Biochemist: What surface does this nanobody cover on its target, the putative pre-16S rRNA nuclease from a Phycisphaerae bacterium? Both chains are numbered sequentially, with no antibody scheme.

Target: MPRIIAIDYGTKRIGLAVGDAALRIAMPWDVLDARNDPAADAQTVWDHLRRSGDPVETLVVGLPLNMDGTEGPQAQLVRTFGQALAELSSRPVEYVDERLSSFHAEQKFRPPGKSRNQKSRKPNRPLDAVAAAVILDAYFRQE

Starting nanobody: QVQLQESGGGLVQPGGSLRLSCAASGTIVSESLMGWYRQAPGKERELVASISHKDFTYYAESVEGRFTISRDNVKNTLYLQMNSLKPEDTAMYYCRDLFSDSWGQGTQVTVSS

Structural biologist: It covers strands bearing the target's hydrophobic V18, M27, P28 and W29 and acidic D30, plus neighboring loops and helices. All structures and effects here come from computation, not from experimental measurement.

Biochemist: What does the nanobody mutant G35Y/F56W do?

Structural biologist: G35 in CDR1 grazes target M27, while F56 in CDR2 lies against target W29, D30, V31, P126 and A129. The predicted effect is negative, so the start remains the reference, our best design so far. Y35 rests on M27, but W56 loses W29 and A129, perhaps fitting poorly with its larger ring.

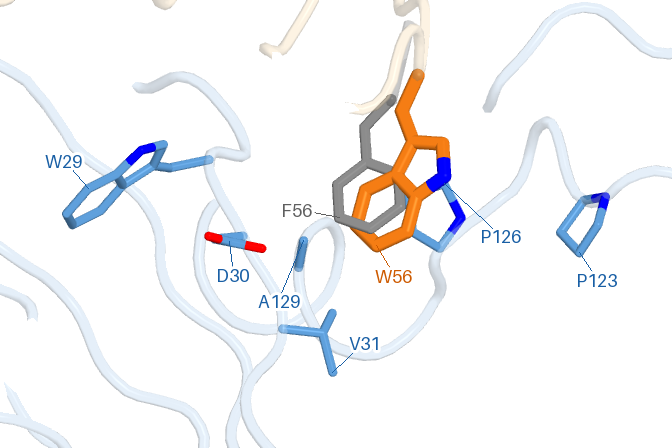
F56W near target W29, D30 and A129, with the old side chain gray, the new orange and the target blue. Here and below, any dashes link polar atoms that lie close in one sampled model; some don't hold up in repeat predictions, and the text doesn't count them.

Biochemist: And K54H/Y58Q, in CDR2?

Structural biologist: K54 forms a salt bridge with target D30 and a hydrogen bond to V31's backbone; Y58 touches target P28, K108 and F109. The prediction is strongly negative, with no reliable binding arrangement. Shorter, mostly neutral histidine probably cannot replace the salt bridge, though either substitution could be responsible.

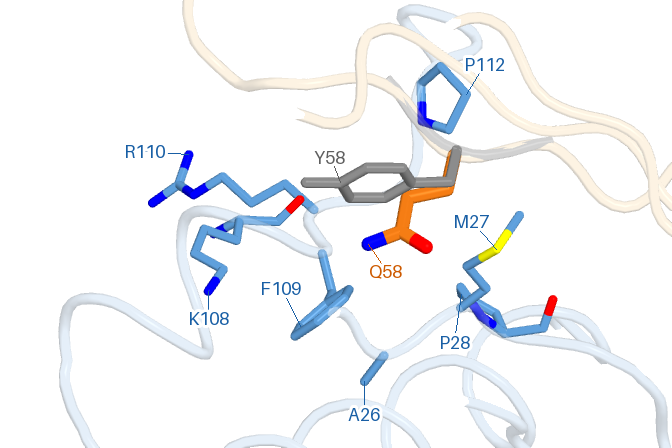
Y58Q overlaid on the reference pose, near target P28, K108 and F109.

Biochemist: What about L98I/S100T in CDR3?

Structural biologist: L98 contacts target V18 and M27, and S100 has no consistent partner. The predicted effect is neutral. I98 keeps only M27 and T100 brushes target D54, suggesting that position 98 need not reach V18.

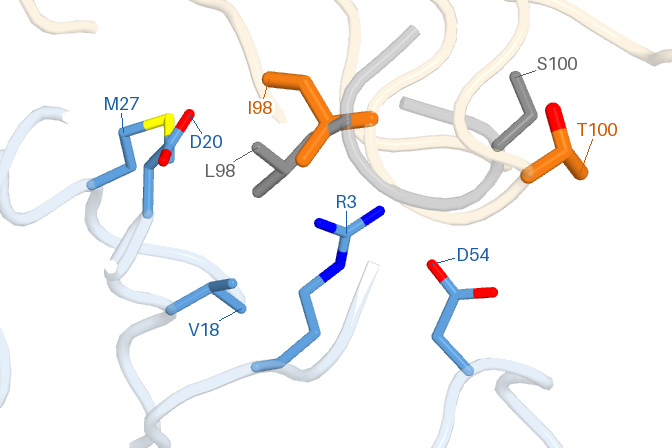
L98I/S100T with target V18, M27 and D54.

Biochemist: How does S52Y/F56V fare?

Structural biologist: S52 in CDR2 hydrogen-bonds to the backbone of target W29, and F56 spans that strand and target P126 and A129. Essentially no change is predicted. Y52 trades the bond for packing against W29 and D30, V56 has no stable contact, and binder K54 loses its salt bridge. The tyrosine may offset those losses.

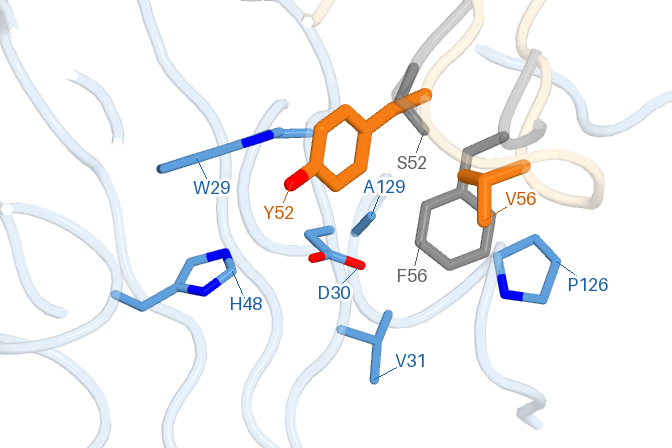
S52Y/F56V with target W29, D30, P126 and A129.

Biochemist: And Y58D/R96Y?

Structural biologist: Y58 sits against target P28, K108 and F109, while R96 in CDR3 pairs with target D20. A large negative effect is predicted, and the nanobody's placement is uncertain. Losing a salt bridge and putting a charge beside nonpolar residues are both plausible costs.

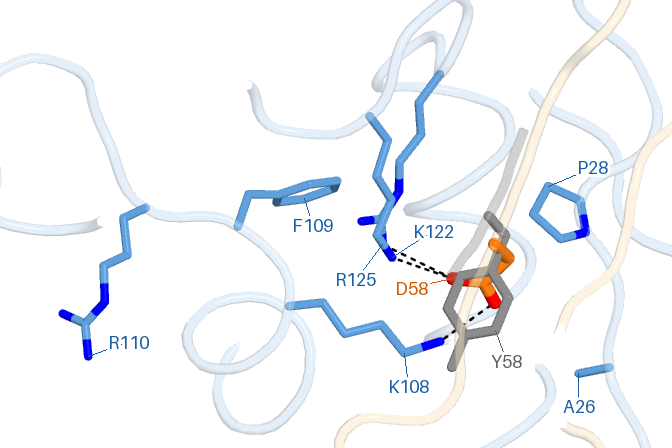
Y58D near target P28, K108 and F109.

Biochemist: What happens with S50L/F56L?

Structural biologist: S50 in CDR2 skims target M27 and P28, next to the W29 to V31 stretch under F56. This comes out strongly negative, without a dependable model of the complex. Leucine may crowd position 50, although its effect cannot be separated from that of F56L.

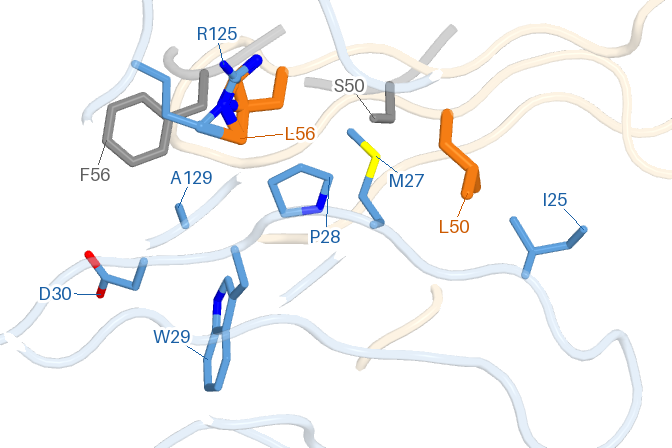
S50L/F56L with target M27, P28, W29 and A129.

Biochemist: And Y58S/D101E?

Structural biologist: Y58 covers target P28, K108 and F109; D101 in CDR3 touches target M1. The prediction is about level with the reference. S58 retains P28 and F109, so the ring looks dispensable. E101 hydrogen-bonds to M1's backbone but approaches target D54, where repulsion may cancel any gain.

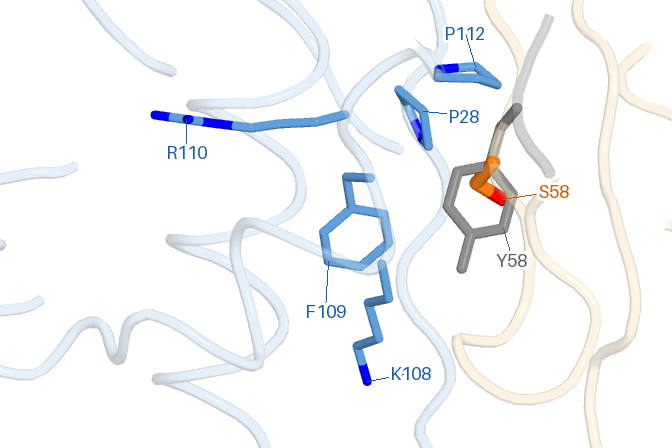
Y58S beside target P28, K108 and F109.

Biochemist: What does S50K/H53Y do?

Structural biologist: S50 lightly touches target M27 and P28, and H53 in CDR2 hydrogen-bonds to target D30. The predicted effect is strongly negative. No clear arrangement emerges, but a long, charged lysine seems ill suited to that nonpolar spot.

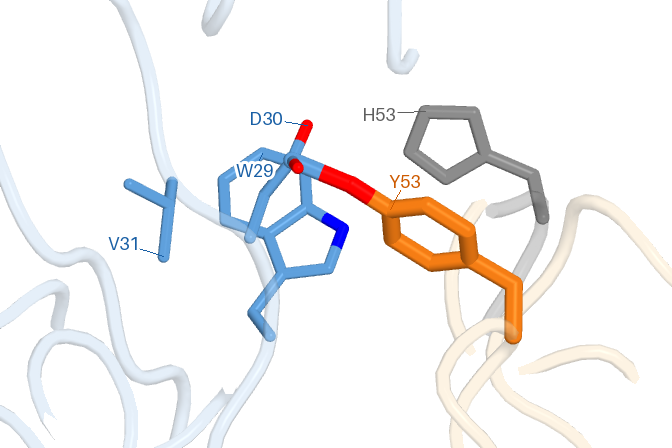
H53Y near target W29, D30 and V31.

Biochemist: And L33Y/R96M?

Structural biologist: L33 in CDR1 rests on target M27, and R96 bridges to target D20. Here the prediction is heavily negative, leaving the new contacts uncertain. Methionine cannot supply the charge pair, and tyrosine may be too bulky at 33.

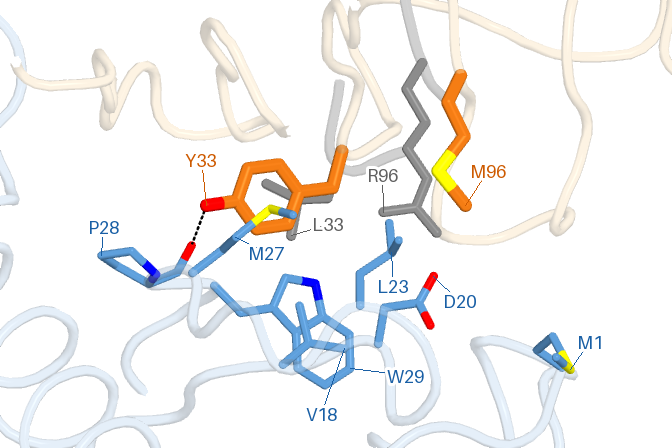
L33Y/R96M with target V18, D20 and M27.

Biochemist: What about F56I/F99L?

Structural biologist: F56 contacts target W29, D30, V31, P126 and A129; F99 in CDR3 contacts target V18 and W29. The predicted effect is positive, and this mutant becomes the reference. I56 keeps D30, P126 and A129, L99 keeps W29, and binder framework residue Y37 gains target M27. Smaller aliphatic side chains may let the surfaces settle together, but neither substitution can be credited alone.

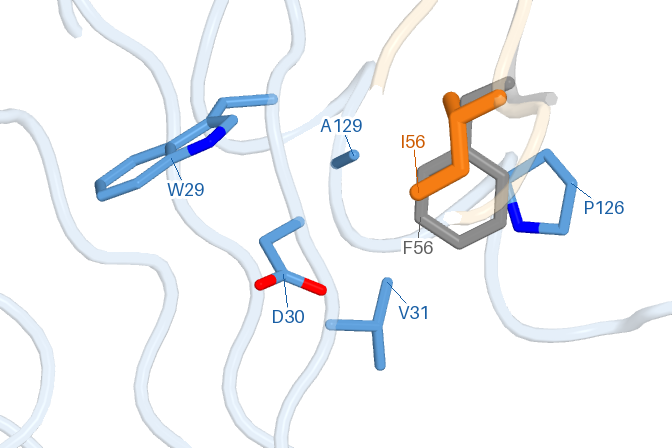
F56I among target D30, P126 and A129.

Biochemist: From there, what does Y58A/L98V do?

Structural biologist: Y58 still meets target P28, K108 and F109, and L98 meets target V18 and M27. A large positive effect is predicted, so both substitutions join the reference. A58 holds P28 and F109, V98 holds M27, and binder I56 gains P28, while Y37 loses M27. Less bulk may allow a closer fit, though the contacts hardly explain so large a gain.

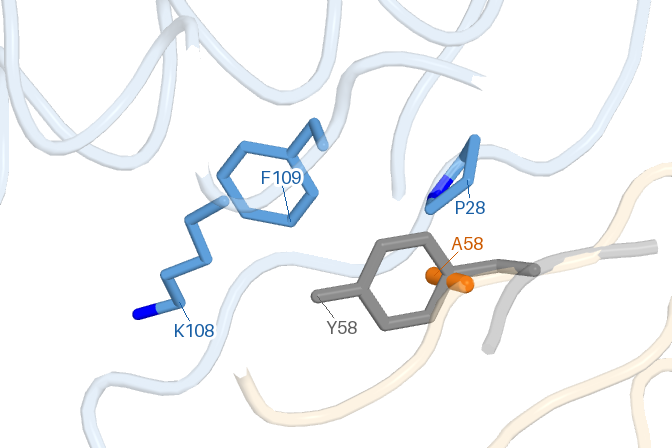
Y58A with target P28, K108 and F109.

Biochemist: And S50I/K54E?

Structural biologist: S50 now rests on target M27, while K54 engages target D30 and V31. The prediction is strongly negative. I50 touches M27 and P28, but binder Y37 and L47 lose target I25 and M27, respectively. E54 puts an acid beside D30, probably turning attraction into repulsion.

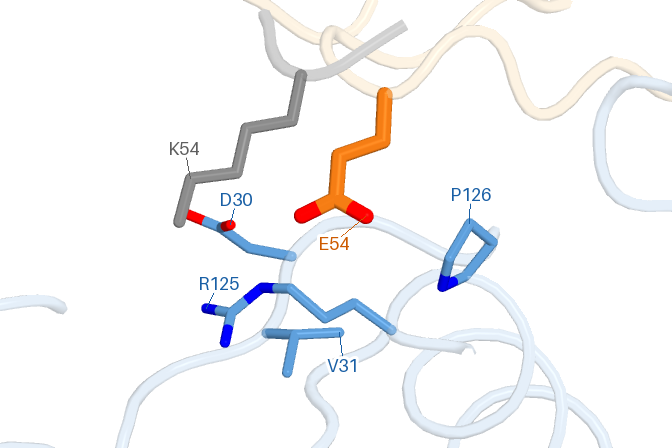
K54E near target D30 and V31.

Biochemist: How does H53Y/I56Y compare?

Structural biologist: H53 hydrogen-bonds to target D30, and I56 touches target P28, D30, P126 and A129. Its predicted effect is negative. Y53 preserves the bond, while Y56 leaves D30 and P126 and reaches target V31, P111, P112 and V130. The ring may shift CDR2 into a less favorable position despite these new contacts.

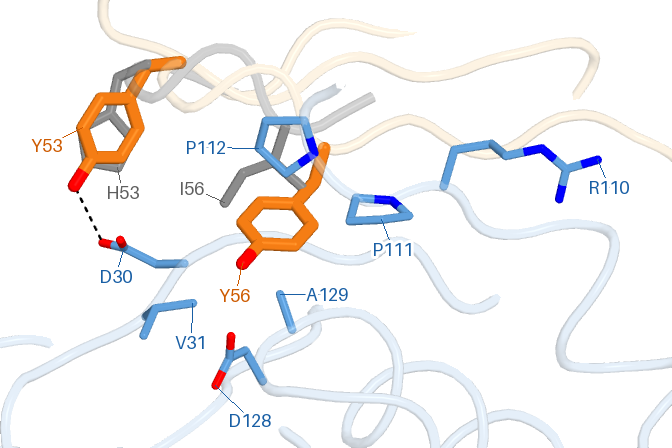
H53Y/I56Y with target D30, V31, P111 and P112.

Biochemist: And S52I/T57N?

Structural biologist: S52 lies against target W29 and bonds to its backbone; T57 in CDR2 grazes target P28. The computed effect is large and negative. I52 touches P28 and W29, N57 reaches target P112, and binder H53 and K54 lose their packing against target D30. Replacing the hydroxyl with a branched hydrocarbon may unseat the loop.

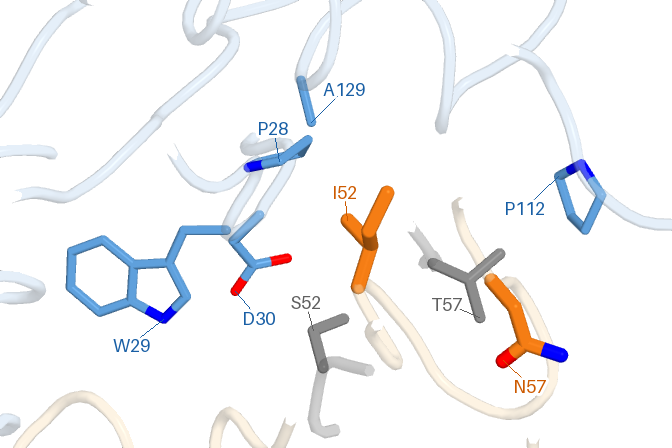
S52I/T57N with target P28, W29 and P112.

Biochemist: What of L33Q/I56H?

Structural biologist: L33 now contacts target V18 and W29, while I56 sits among target P28, D30, P126 and A129. This is strongly negative in the predictions, with no trustworthy placement. Both substitutions bring polar groups to largely nonpolar surfaces, where shedding water is probably costly.

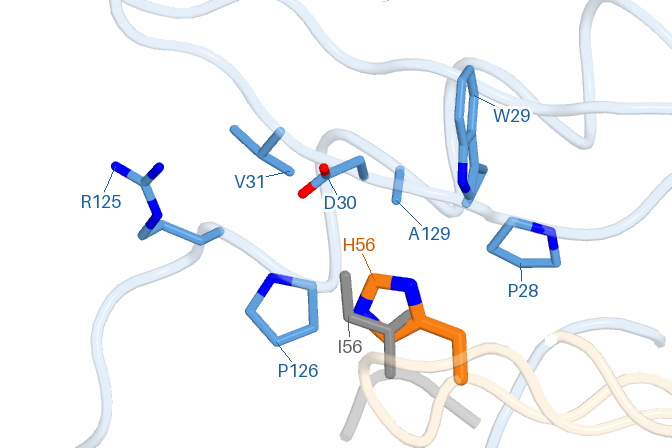
I56H near target P28, D30, P126 and A129.

Biochemist: And S52N/K54R?

Structural biologist: S52 bonds to the target backbone at W29, and K54 does so at V31 while pairing with D30. A negative effect is predicted. N52 and R54 keep those polar interactions but lose packing on W29 and D30. Binder L33 also loses target V18, and I56 loses target D30 and A129, so shape seems to matter alongside chemistry.

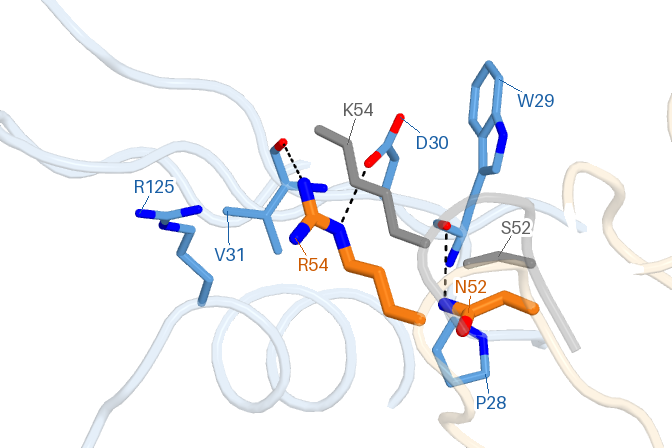
S52N/K54R with target W29, D30 and V31.

Biochemist: What does L33I/S52F do?

Structural biologist: L33 touches target V18 and W29, and S52 bonds to W29's backbone. The predicted effect is strongly negative, and no convincing complex emerges. Phenylalanine removes the bond and may crowd the strand, but tyrosine was tolerated here alongside F56V, so bulk alone is an incomplete explanation.

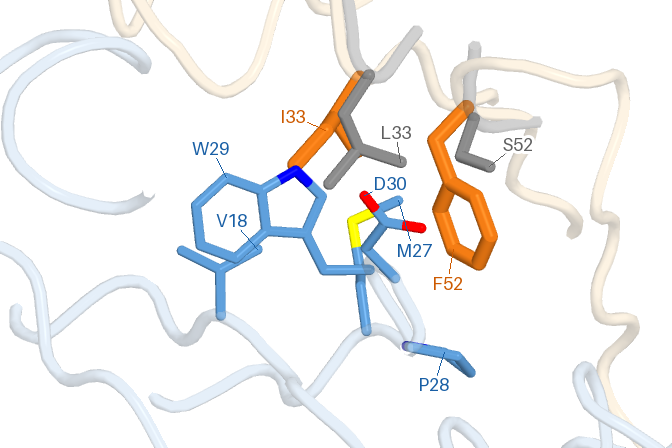
L33I/S52F with target V18, M27 and W29.

Biochemist: Which design is best overall?

Structural biologist: The one carrying F56I/Y58A/L98V/F99L, with a confidently modelled interface and a strongly positive predicted effect relative to the start.

Its sequence: QVQLQESGGGLVQPGGSLRLSCAASGTIVSESLMGWYRQAPGKERELVASISHKDITAYAESVEGRFTISRDNVKNTLYLQMNSLKPEDTAMYYCRDVLSDSWGQGTQVTVSS

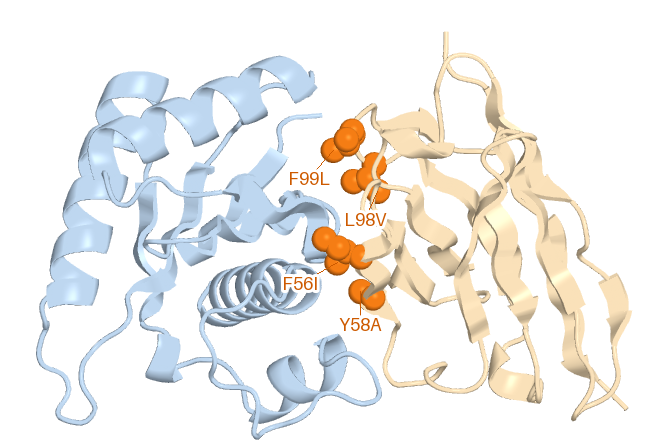
The final complex, with the target pale blue, the binder pale orange and the substituted side chains as orange spheres.

Biochemist: So what does this target want from a binder?

Structural biologist: The predictions favor compact nonpolar side chains: binder I56 against target P28, P126 and A129, A58 against P28 and F109, V98 on M27 and L99 on W29. Binder L33, Y37, L47 and W103 complete the hydrophobic cover. They also favor keeping the binder's polar anchors, with S52 on target W29's backbone, H53 and K54 at target D30, and R96 at target D20.

In the binder, they argue against enlarging S50, placing an acid at 54, removing the charge at 96, or putting tryptophan, tyrosine or histidine at 56. Because the substitutions come in pairs, each preference at a single position remains an inference.